The target was an HTH iclR-type domain-containing protein from Sphingomonas.

Target sequence: MLPKELFAEPGWDLLLELFVADSNGHRLTARDVSDRANIPPTVLSRWLIHLTEIGFIVGDGDGNLDDLLTLSGKALDSIESVMSKANDLREAVS

Starting antibody Fv (heavy chain H: and light chain L:, each numbered sequentially): VH: EVQLQQSGADLVKPGASVKLSCTASGFTISHYIMHWVKQRPEQGLEWIGRIVPSVGTAKYDPKFQGKATITTDTSSNTAYLQLSSLTSEDTAVYYCASDIHEENELSTYWGQGTSVTVSS VL: DIQMTQSPASLSASVGETVTITCRASGNIDDLLAWYQQKQGKSPQLLVYSASSLADGVPSRFSGSGSGTQYSLKINSLQPEDFGSYYCQHDGINLITFGGGTKLEIK

A model of the two together, with the target as the first chain:
Amino acid sequence: MLPKELFAEPGWDLLLELFVADSNGHRLTARDVSDRANIPPTVLSRWLIHLTEIGFIVGDGDGNLDDLLTLSGKALDSIESVMSKANDLREAVS
Amino acid sequence: EVQLQQSGADLVKPGASVKLSCTASGFTISHYIMHWVKQRPEQGLEWIGRIVPSVGTAKYDPKFQGKATITTDTSSNTAYLQLSSLTSEDTAVYYCASDIHEENELSTYWGQGTSVTVSS
Amino acid sequence: DIQMTQSPASLSASVGETVTITCRASGNIDDLLAWYQQKQGKSPQLLVYSASSLADGVPSRFSGSGSGTQYSLKINSLQPEDFGSYYCQHDGINLITFGGGTKLEIK
Repeated sequence: MLPKELFAEPGWDLLLELFVADSNGHRLTARDVSDRANIPPTVLSRWLIHLTEIGFIVGDGDGNLDDLLTLSGKALDSIESVMSKANDLREAVS
Repeated sequence: EVQLQQSGADLVKPGASVKLSCTASGFTISHYIMHWVKQRPEQGLEWIGRIVPSVGTAKYDPKFQGKATITTDTSSNTAYLQLSSLTSEDTAVYYCASDIHEENELSTYWGQGTSVTVSS
Repeated sequence: DIQMTQSPASLSASVGETVTITCRASGNIDDLLAWYQQKQGKSPQLLVYSASSLADGVPSRFSGSGSGTQYSLKINSLQPEDFGSYYCQHDGINLITFGGGTKLEIK
């Protein structure tokens, strides 16, 4: 289950950027995410601290913005679960 | 209104321990990161460490490893700094701080500071 | 680990002058650089984050700039309330490090 605070911007946007890139066989750096999502570096760093501590992201290297970010299996499962529930609600209404 | 209210001044003896508190109002600490900062008299700011209250894990500057212990009680919306084996080098003002990082903006709030004096 | 070298350590200036304070990092810090103001007897206050983003409520006479290892805080047209101490801070993912500080005093 995704923590409630991760549905707030920019945390969710960050996760979605990484999820979409991963689905297309790509990896993004923290700098790539900052540029793509218009997230100031410091704001991004605070979210990365959170996501790393809850085990959603594995950063590699020196802990700087040029490190590639990897979603963990826990993160992928959690994001897919949220997406599946959203789709189920849409179908139930239709 | 966001506030961080710190515990009152302490006068302590060398070798003792002290536990400082920092209680937040106007926001929930489990959504953010809490920091502790030291400032010796007429000296600059030194980062002690931070804690992610939602997980309870803390990281420290190497200079404070073994000296400082940061904890939280999310039910009381309070962060704590414990300092052990006090010496005169620990005489300082100690601040707590939190970053509010929502809506692609950063706001930082600081407590009023707690003065700790270590004297014989 | 990143070390921050802030200069000058002290600076005397008159109201209305423009001053610049600099901060050098021992390695690239990727704009993870903040500036704080601390008035005598008060808690620090955030002025700038992400090298150049002005914190809410901070007057536009303050501006941050720089990249890589070299960063600056500029204060245009100093006001009486601007005198005090200033600190840069590398607010990195692994560690946070303050610069040594700059005392800005009235000339």

All structures and outcomes here came from predicting complexes and comparing them, and none was measured.

## Candidate 1

L:aspartate 31, which only grazed target Pro41 and Thr42, was changed to glutamate. Predicted binding remained comparable. The longer side chain made no firmer contact, and the parent sequence, meaning the best design so far, was kept.

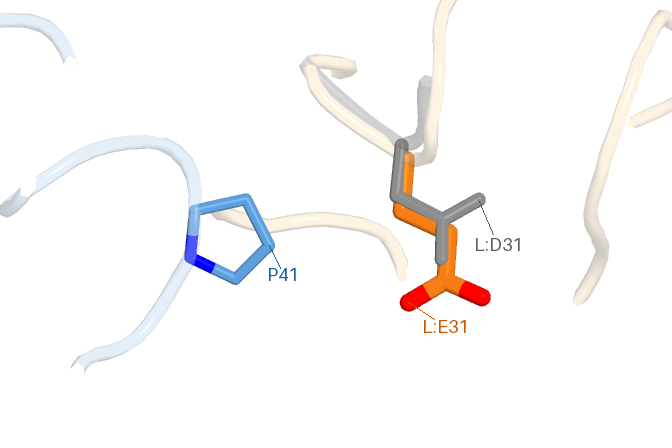
L:Asp31 (old, gray) to glutamate (new, orange), with target Pro41 (blue). Each close-up shows one of several predicted models, with close polar atoms joined by dashes; the text goes by what most predictions agree on, which may be fewer bonds.

## Candidate 2

H:threonine 57 was changed to asparagine. The threonine had packed against target Glu53 and hydrogen-bonded to it. The modelled binder was neither tighter nor looser. Asparagine kept the bond but lost the packing, which apparently mattered little. The change was dropped.

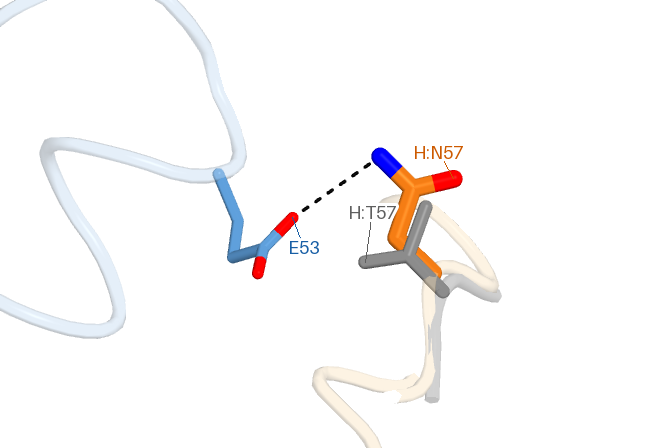
H:Thr57 to asparagine, with target Glu53.

## Candidate 3

H:leucine 106, resting against target Thr42, was changed to alanine. This variant was predicted to bind about as strongly. Alanine only skimmed the target, and H:Asn104 lost its packing against target Pro10 and Pro40, at no evident cost. Leucine stayed.

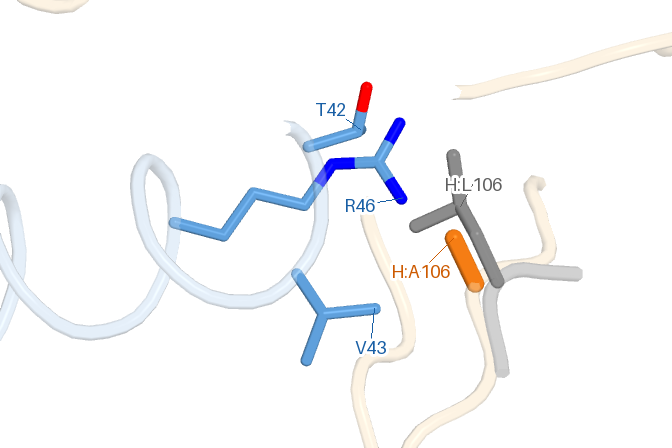
H:Leu106 to alanine, with target Thr42, Val43 and Arg46.

## Candidate 4

In CDR-H3, H:asparagine 104 was changed to tyrosine. The asparagine had touched target Pro10, Ile39 and Pro40 and hydrogen-bonded to the Asn38 backbone. Once the change was made, the computed interaction was strengthened. Tyrosine lay against target Glu9, Pro10 and Ile39 and hydrogen-bonded to Asp13. Its ring probably suited the nonpolar patch while its hydroxyl reached the acidic edge. It was carried forward.

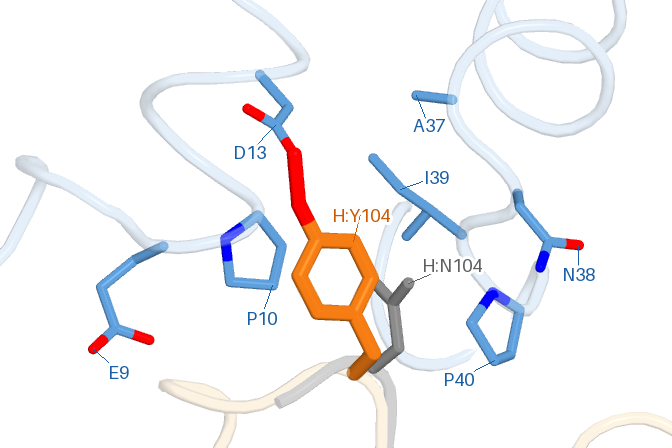
H:Asn104 to tyrosine, with target Glu9, Pro10, Asp13 and Ile39.

## Candidate 5

The new H:tyrosine 104, partner of target Asp13, was changed to glutamate. The predicted effect was a weaker complex. Glutamate still touched target Pro10 but put a negative charge near Glu9 and Asp13, so repulsion likely compounded the loss of the ring. Tyrosine stayed.

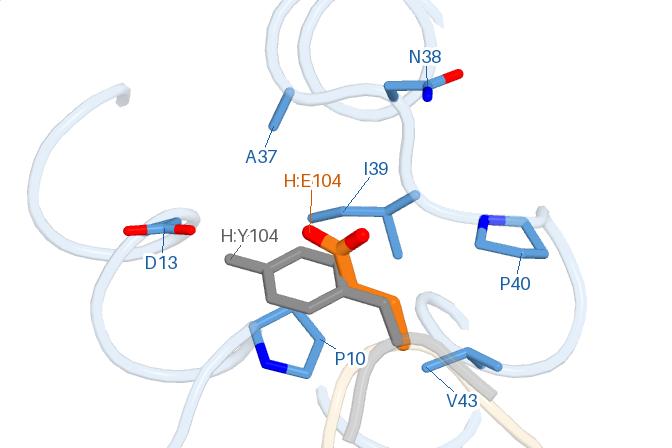
H:Tyr104 to glutamate, with target Pro10, Asp13 and Ile39.

## Candidate 6

H:histidine 101 was changed to tyrosine. This CDR-H3 histidine had lain against target Arg46 and Trp47, with a backbone hydrogen bond to the latter. Modelled affinity came out higher than before. Tyrosine kept those contacts and added a hydrogen bond to target His50, while the H:Glu103 backbone gained one to target Glu9. The longer aromatic side chain plausibly fitted this helix face better, and it joined the parent sequence.

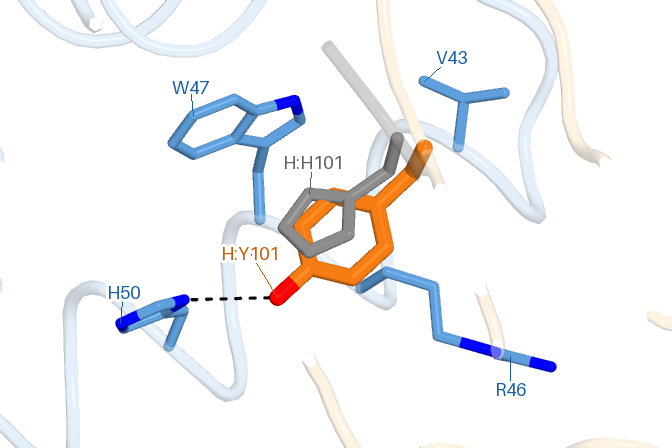
H:His101 to tyrosine, with target Arg46, Trp47 and His50.

## Candidate 7

Three changes came together: H:valine 55 to asparagine, H:tyrosine 101 to valine and H:tyrosine 104 to threonine. On the target, the valine had touched Glu53 and Ile54, and the tyrosines the Trp47 and Pro10 patches. Predicted binding deteriorated sharply. H:Asn55 bonded to the target Glu53 backbone, H:Val101 met target Val43 and Arg46, and H:Thr104 hardly reached anything. Losing both rings and their hydrogen bonds probably hurt, though no single change could be blamed. None was kept.

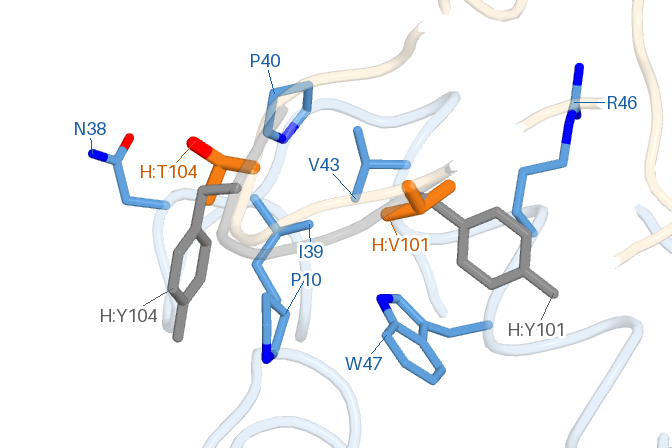
H:Tyr104 to threonine and H:Tyr101 to valine, with target Pro10, Val43 and Arg46.

## Candidate 8

H:tyrosine 101, in contact with target Arg46, Trp47 and His50, was changed to leucine. The prediction was a looser binder than the parent sequence. Leucine packed against target Val43, Arg46 and Trp47, but the hydrogen bonds to Trp47, His50 and Glu9 disappeared. A new one from L:Asp91 to target Thr42 apparently did not compensate, so tyrosine stayed.

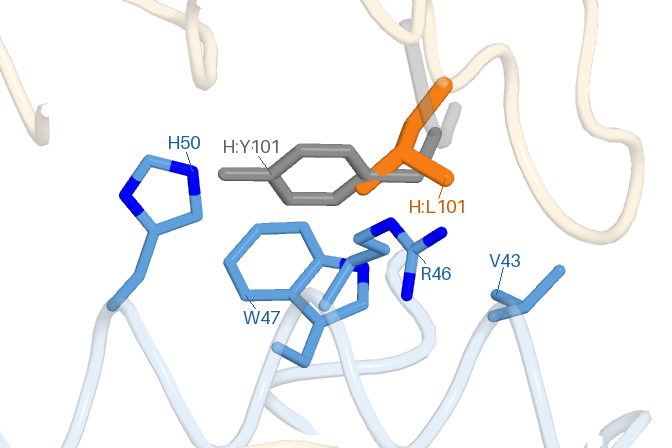
H:Tyr101 to leucine, with target Val43, Arg46, Trp47 and His50.

## Candidate 9

H:aspartate 99, salt-bridged to target Arg46, was changed to tryptophan. The variant was predicted to bind far less strongly and was discarded. No reliable pose emerged, but replacing the arginine's charge partner with a bulky ring was a plausible cause.

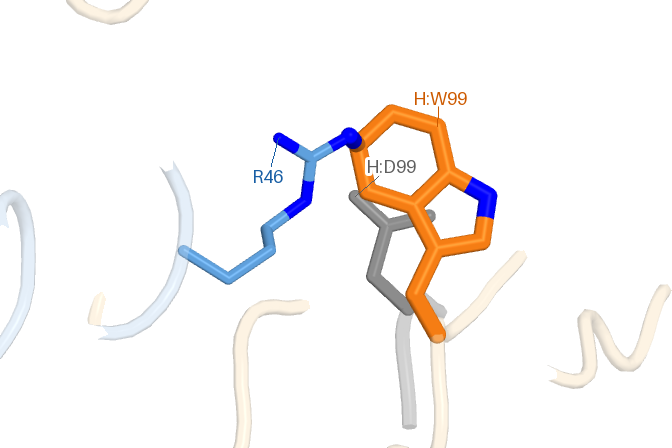
H:Asp99 to tryptophan, with target Arg46.

## Candidate 10

H:threonine 57, still against target Glu53, was changed to histidine. The computed interaction was preserved. Histidine reproduced both the packing and the hydrogen bond, suggesting that several polar side chains could serve here. Threonine was retained.

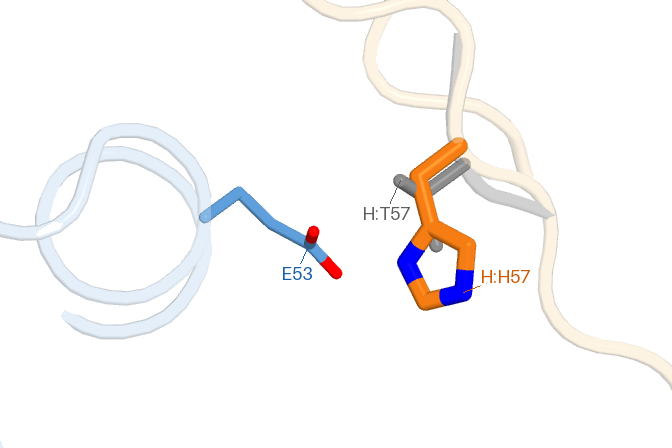
H:Thr57 to histidine, with target Glu53.

## Candidate 11

H:leucine 106, now only brushing target Thr42, Val43 and Arg46, was again changed to alanine. The predicted strength of the complex was essentially unchanged. Alanine brushed the same residues, so leucine seemed to contribute little, though it remained in the parent sequence.

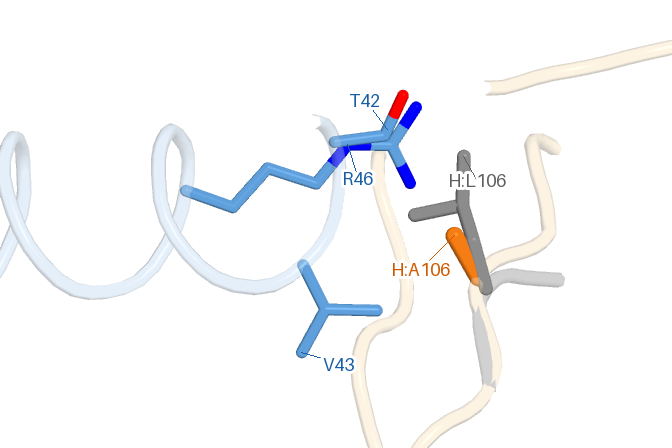
H:Leu106 to alanine, with target Thr42, Val43 and Arg46.

## Candidate 12

H:tyrosine 101, lying on target Arg46 and Trp47, was changed to glycine. Modelled affinity was much lower than before, and the binder could not be placed with confidence. Glycine presumably removed the packing and loosened the loop. The change was rejected.

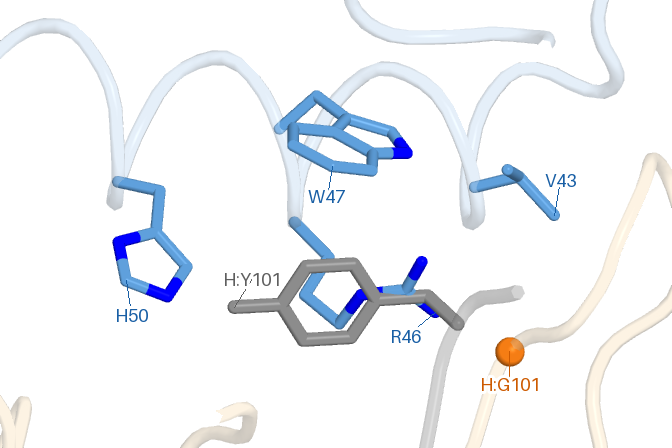
H:Tyr101 to glycine, with target Arg46, Trp47 and His50.

## Candidate 13

This candidate combined H:tyrosine 101 to proline, H:tyrosine 104 to aspartate and L:asparagine 94 to leucine. The old residues had hydrogen-bonded to target His50, Asp13 and the Asp62 backbone, respectively. Predicted binding deteriorated greatly, leaving no trustworthy contacts to inspect. A constrained backbone, charge repulsion or lost bonds could each have contributed. The parent sequence stood.

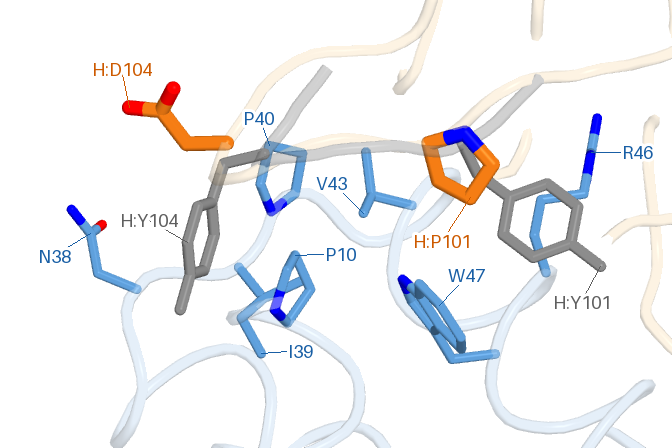
H:Tyr104 to aspartate and H:Tyr101 to proline, with target Pro10, Arg46 and Trp47.

## Candidate 14

In CDR-L1, L:aspartate 30 was changed to tyrosine. The aspartate had formed a salt bridge with target Arg31, touched Leu65 and sat near Asp66. The result was a predicted tighter binder. Tyrosine spread across target Asn64, Leu65 and Asp66 and hydrogen-bonded to Asp66. Broader packing and relief from like-charge repulsion probably outweighed the lost salt bridge. The change was kept.

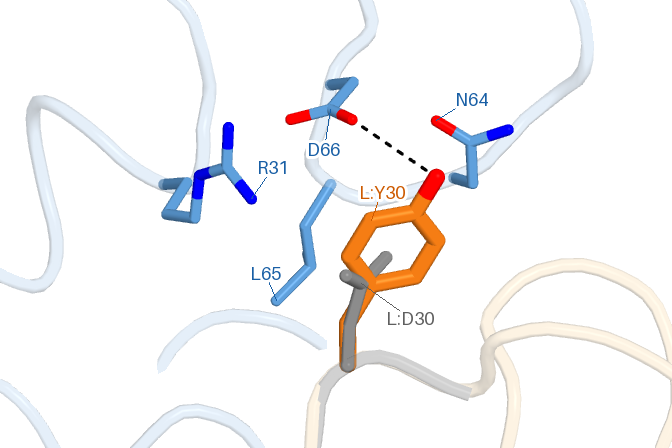
L:Asp30 to tyrosine, with target Arg31, Asn64, Leu65 and Asp66.

## Candidate 15

The changes were H:tyrosine 32 to leucine, H:glutamate 105 to methionine and H:leucine 106 to tyrosine. The first two residues had grazed target His50 and Val43, respectively, and the third had rested on Thr42. The variant was predicted to bind more strongly, and all three were kept. H:Leu32 made no consistent contact, H:Met105 and H:Tyr106 matched their predecessors' contacts, and L:Leu32 gained packing against target Ser45. These small shifts did not clearly explain the gain or single out one change.

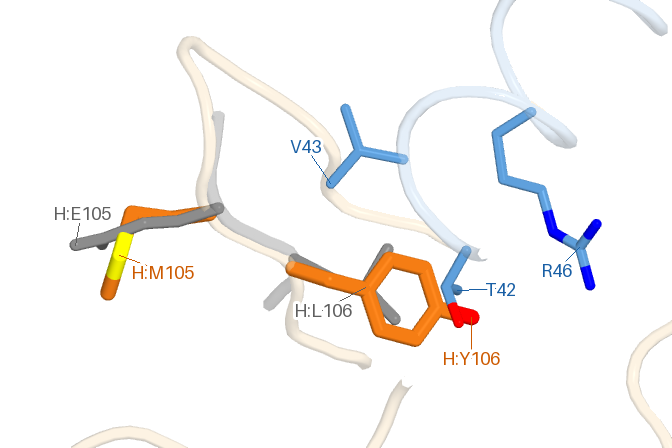
H:Leu106 to tyrosine and H:Glu105 to methionine, with target Thr42, Val43 and Arg46.

## What the predictions favored

Candidate 15 was the best overall, with predicted binding far better than the start and a moderately confident interface. It carried H:Leu32, H:Tyr101, H:Tyr104, H:Met105, H:Tyr106 and L:Tyr30.

Final sequence: VH: EVQLQQSGADLVKPGASVKLSCTASGFTISHLIMHWVKQRPEQGLEWIGRIVPSVGTAKYDPKFQGKATITTDTSSNTAYLQLSSLTSEDTAVYYCASDIYEEYMYSTYWGQGTSVTVSS VL: DIQMTQSPASLSASVGETVTITCRASGNIYDLLAWYQQKQGKSPQLLVYSASSLADGVPSRFSGSGSGTQYSLKINSLQPEDFGSYYCQHDGINLITFGGGTKLEIK

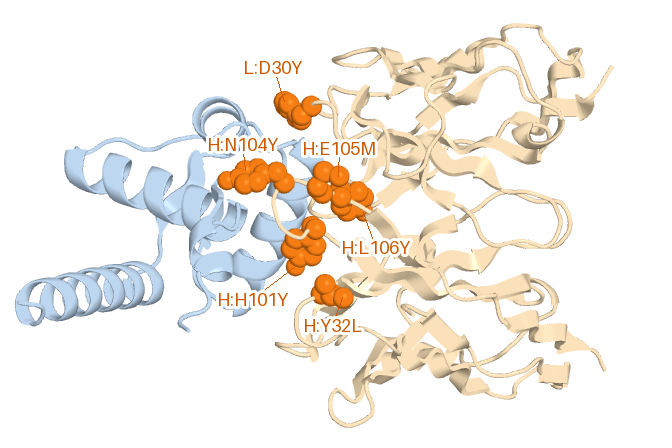
The final complex, with the target pale blue, the binder pale orange and changed side chains as orange spheres.

The predictions favored tyrosines where the target offered packing surface beside a polar group: H:Tyr104 at target Pro10 and Asp13, L:Tyr30 at target Leu65 and Asp66, and H:Tyr101 at target Arg46 and Trp47. The bond to target His50 was absent from the final model, so that last ring may have mattered more than its hydroxyl.

They also favored keeping acidic H:Asp99 against target Arg46. The H:Arg50 salt bridge to target Glu53 and the L:Ser50 hydrogen bonds to target Thr42 persisted but were never tested, while H:57, H:106 and L:31 tolerated the substitutions tried. The things to avoid were acids facing target Glu9, Asp13 or Asp66, small or aliphatic residues at H:101, and a bulky neutral residue at H:99.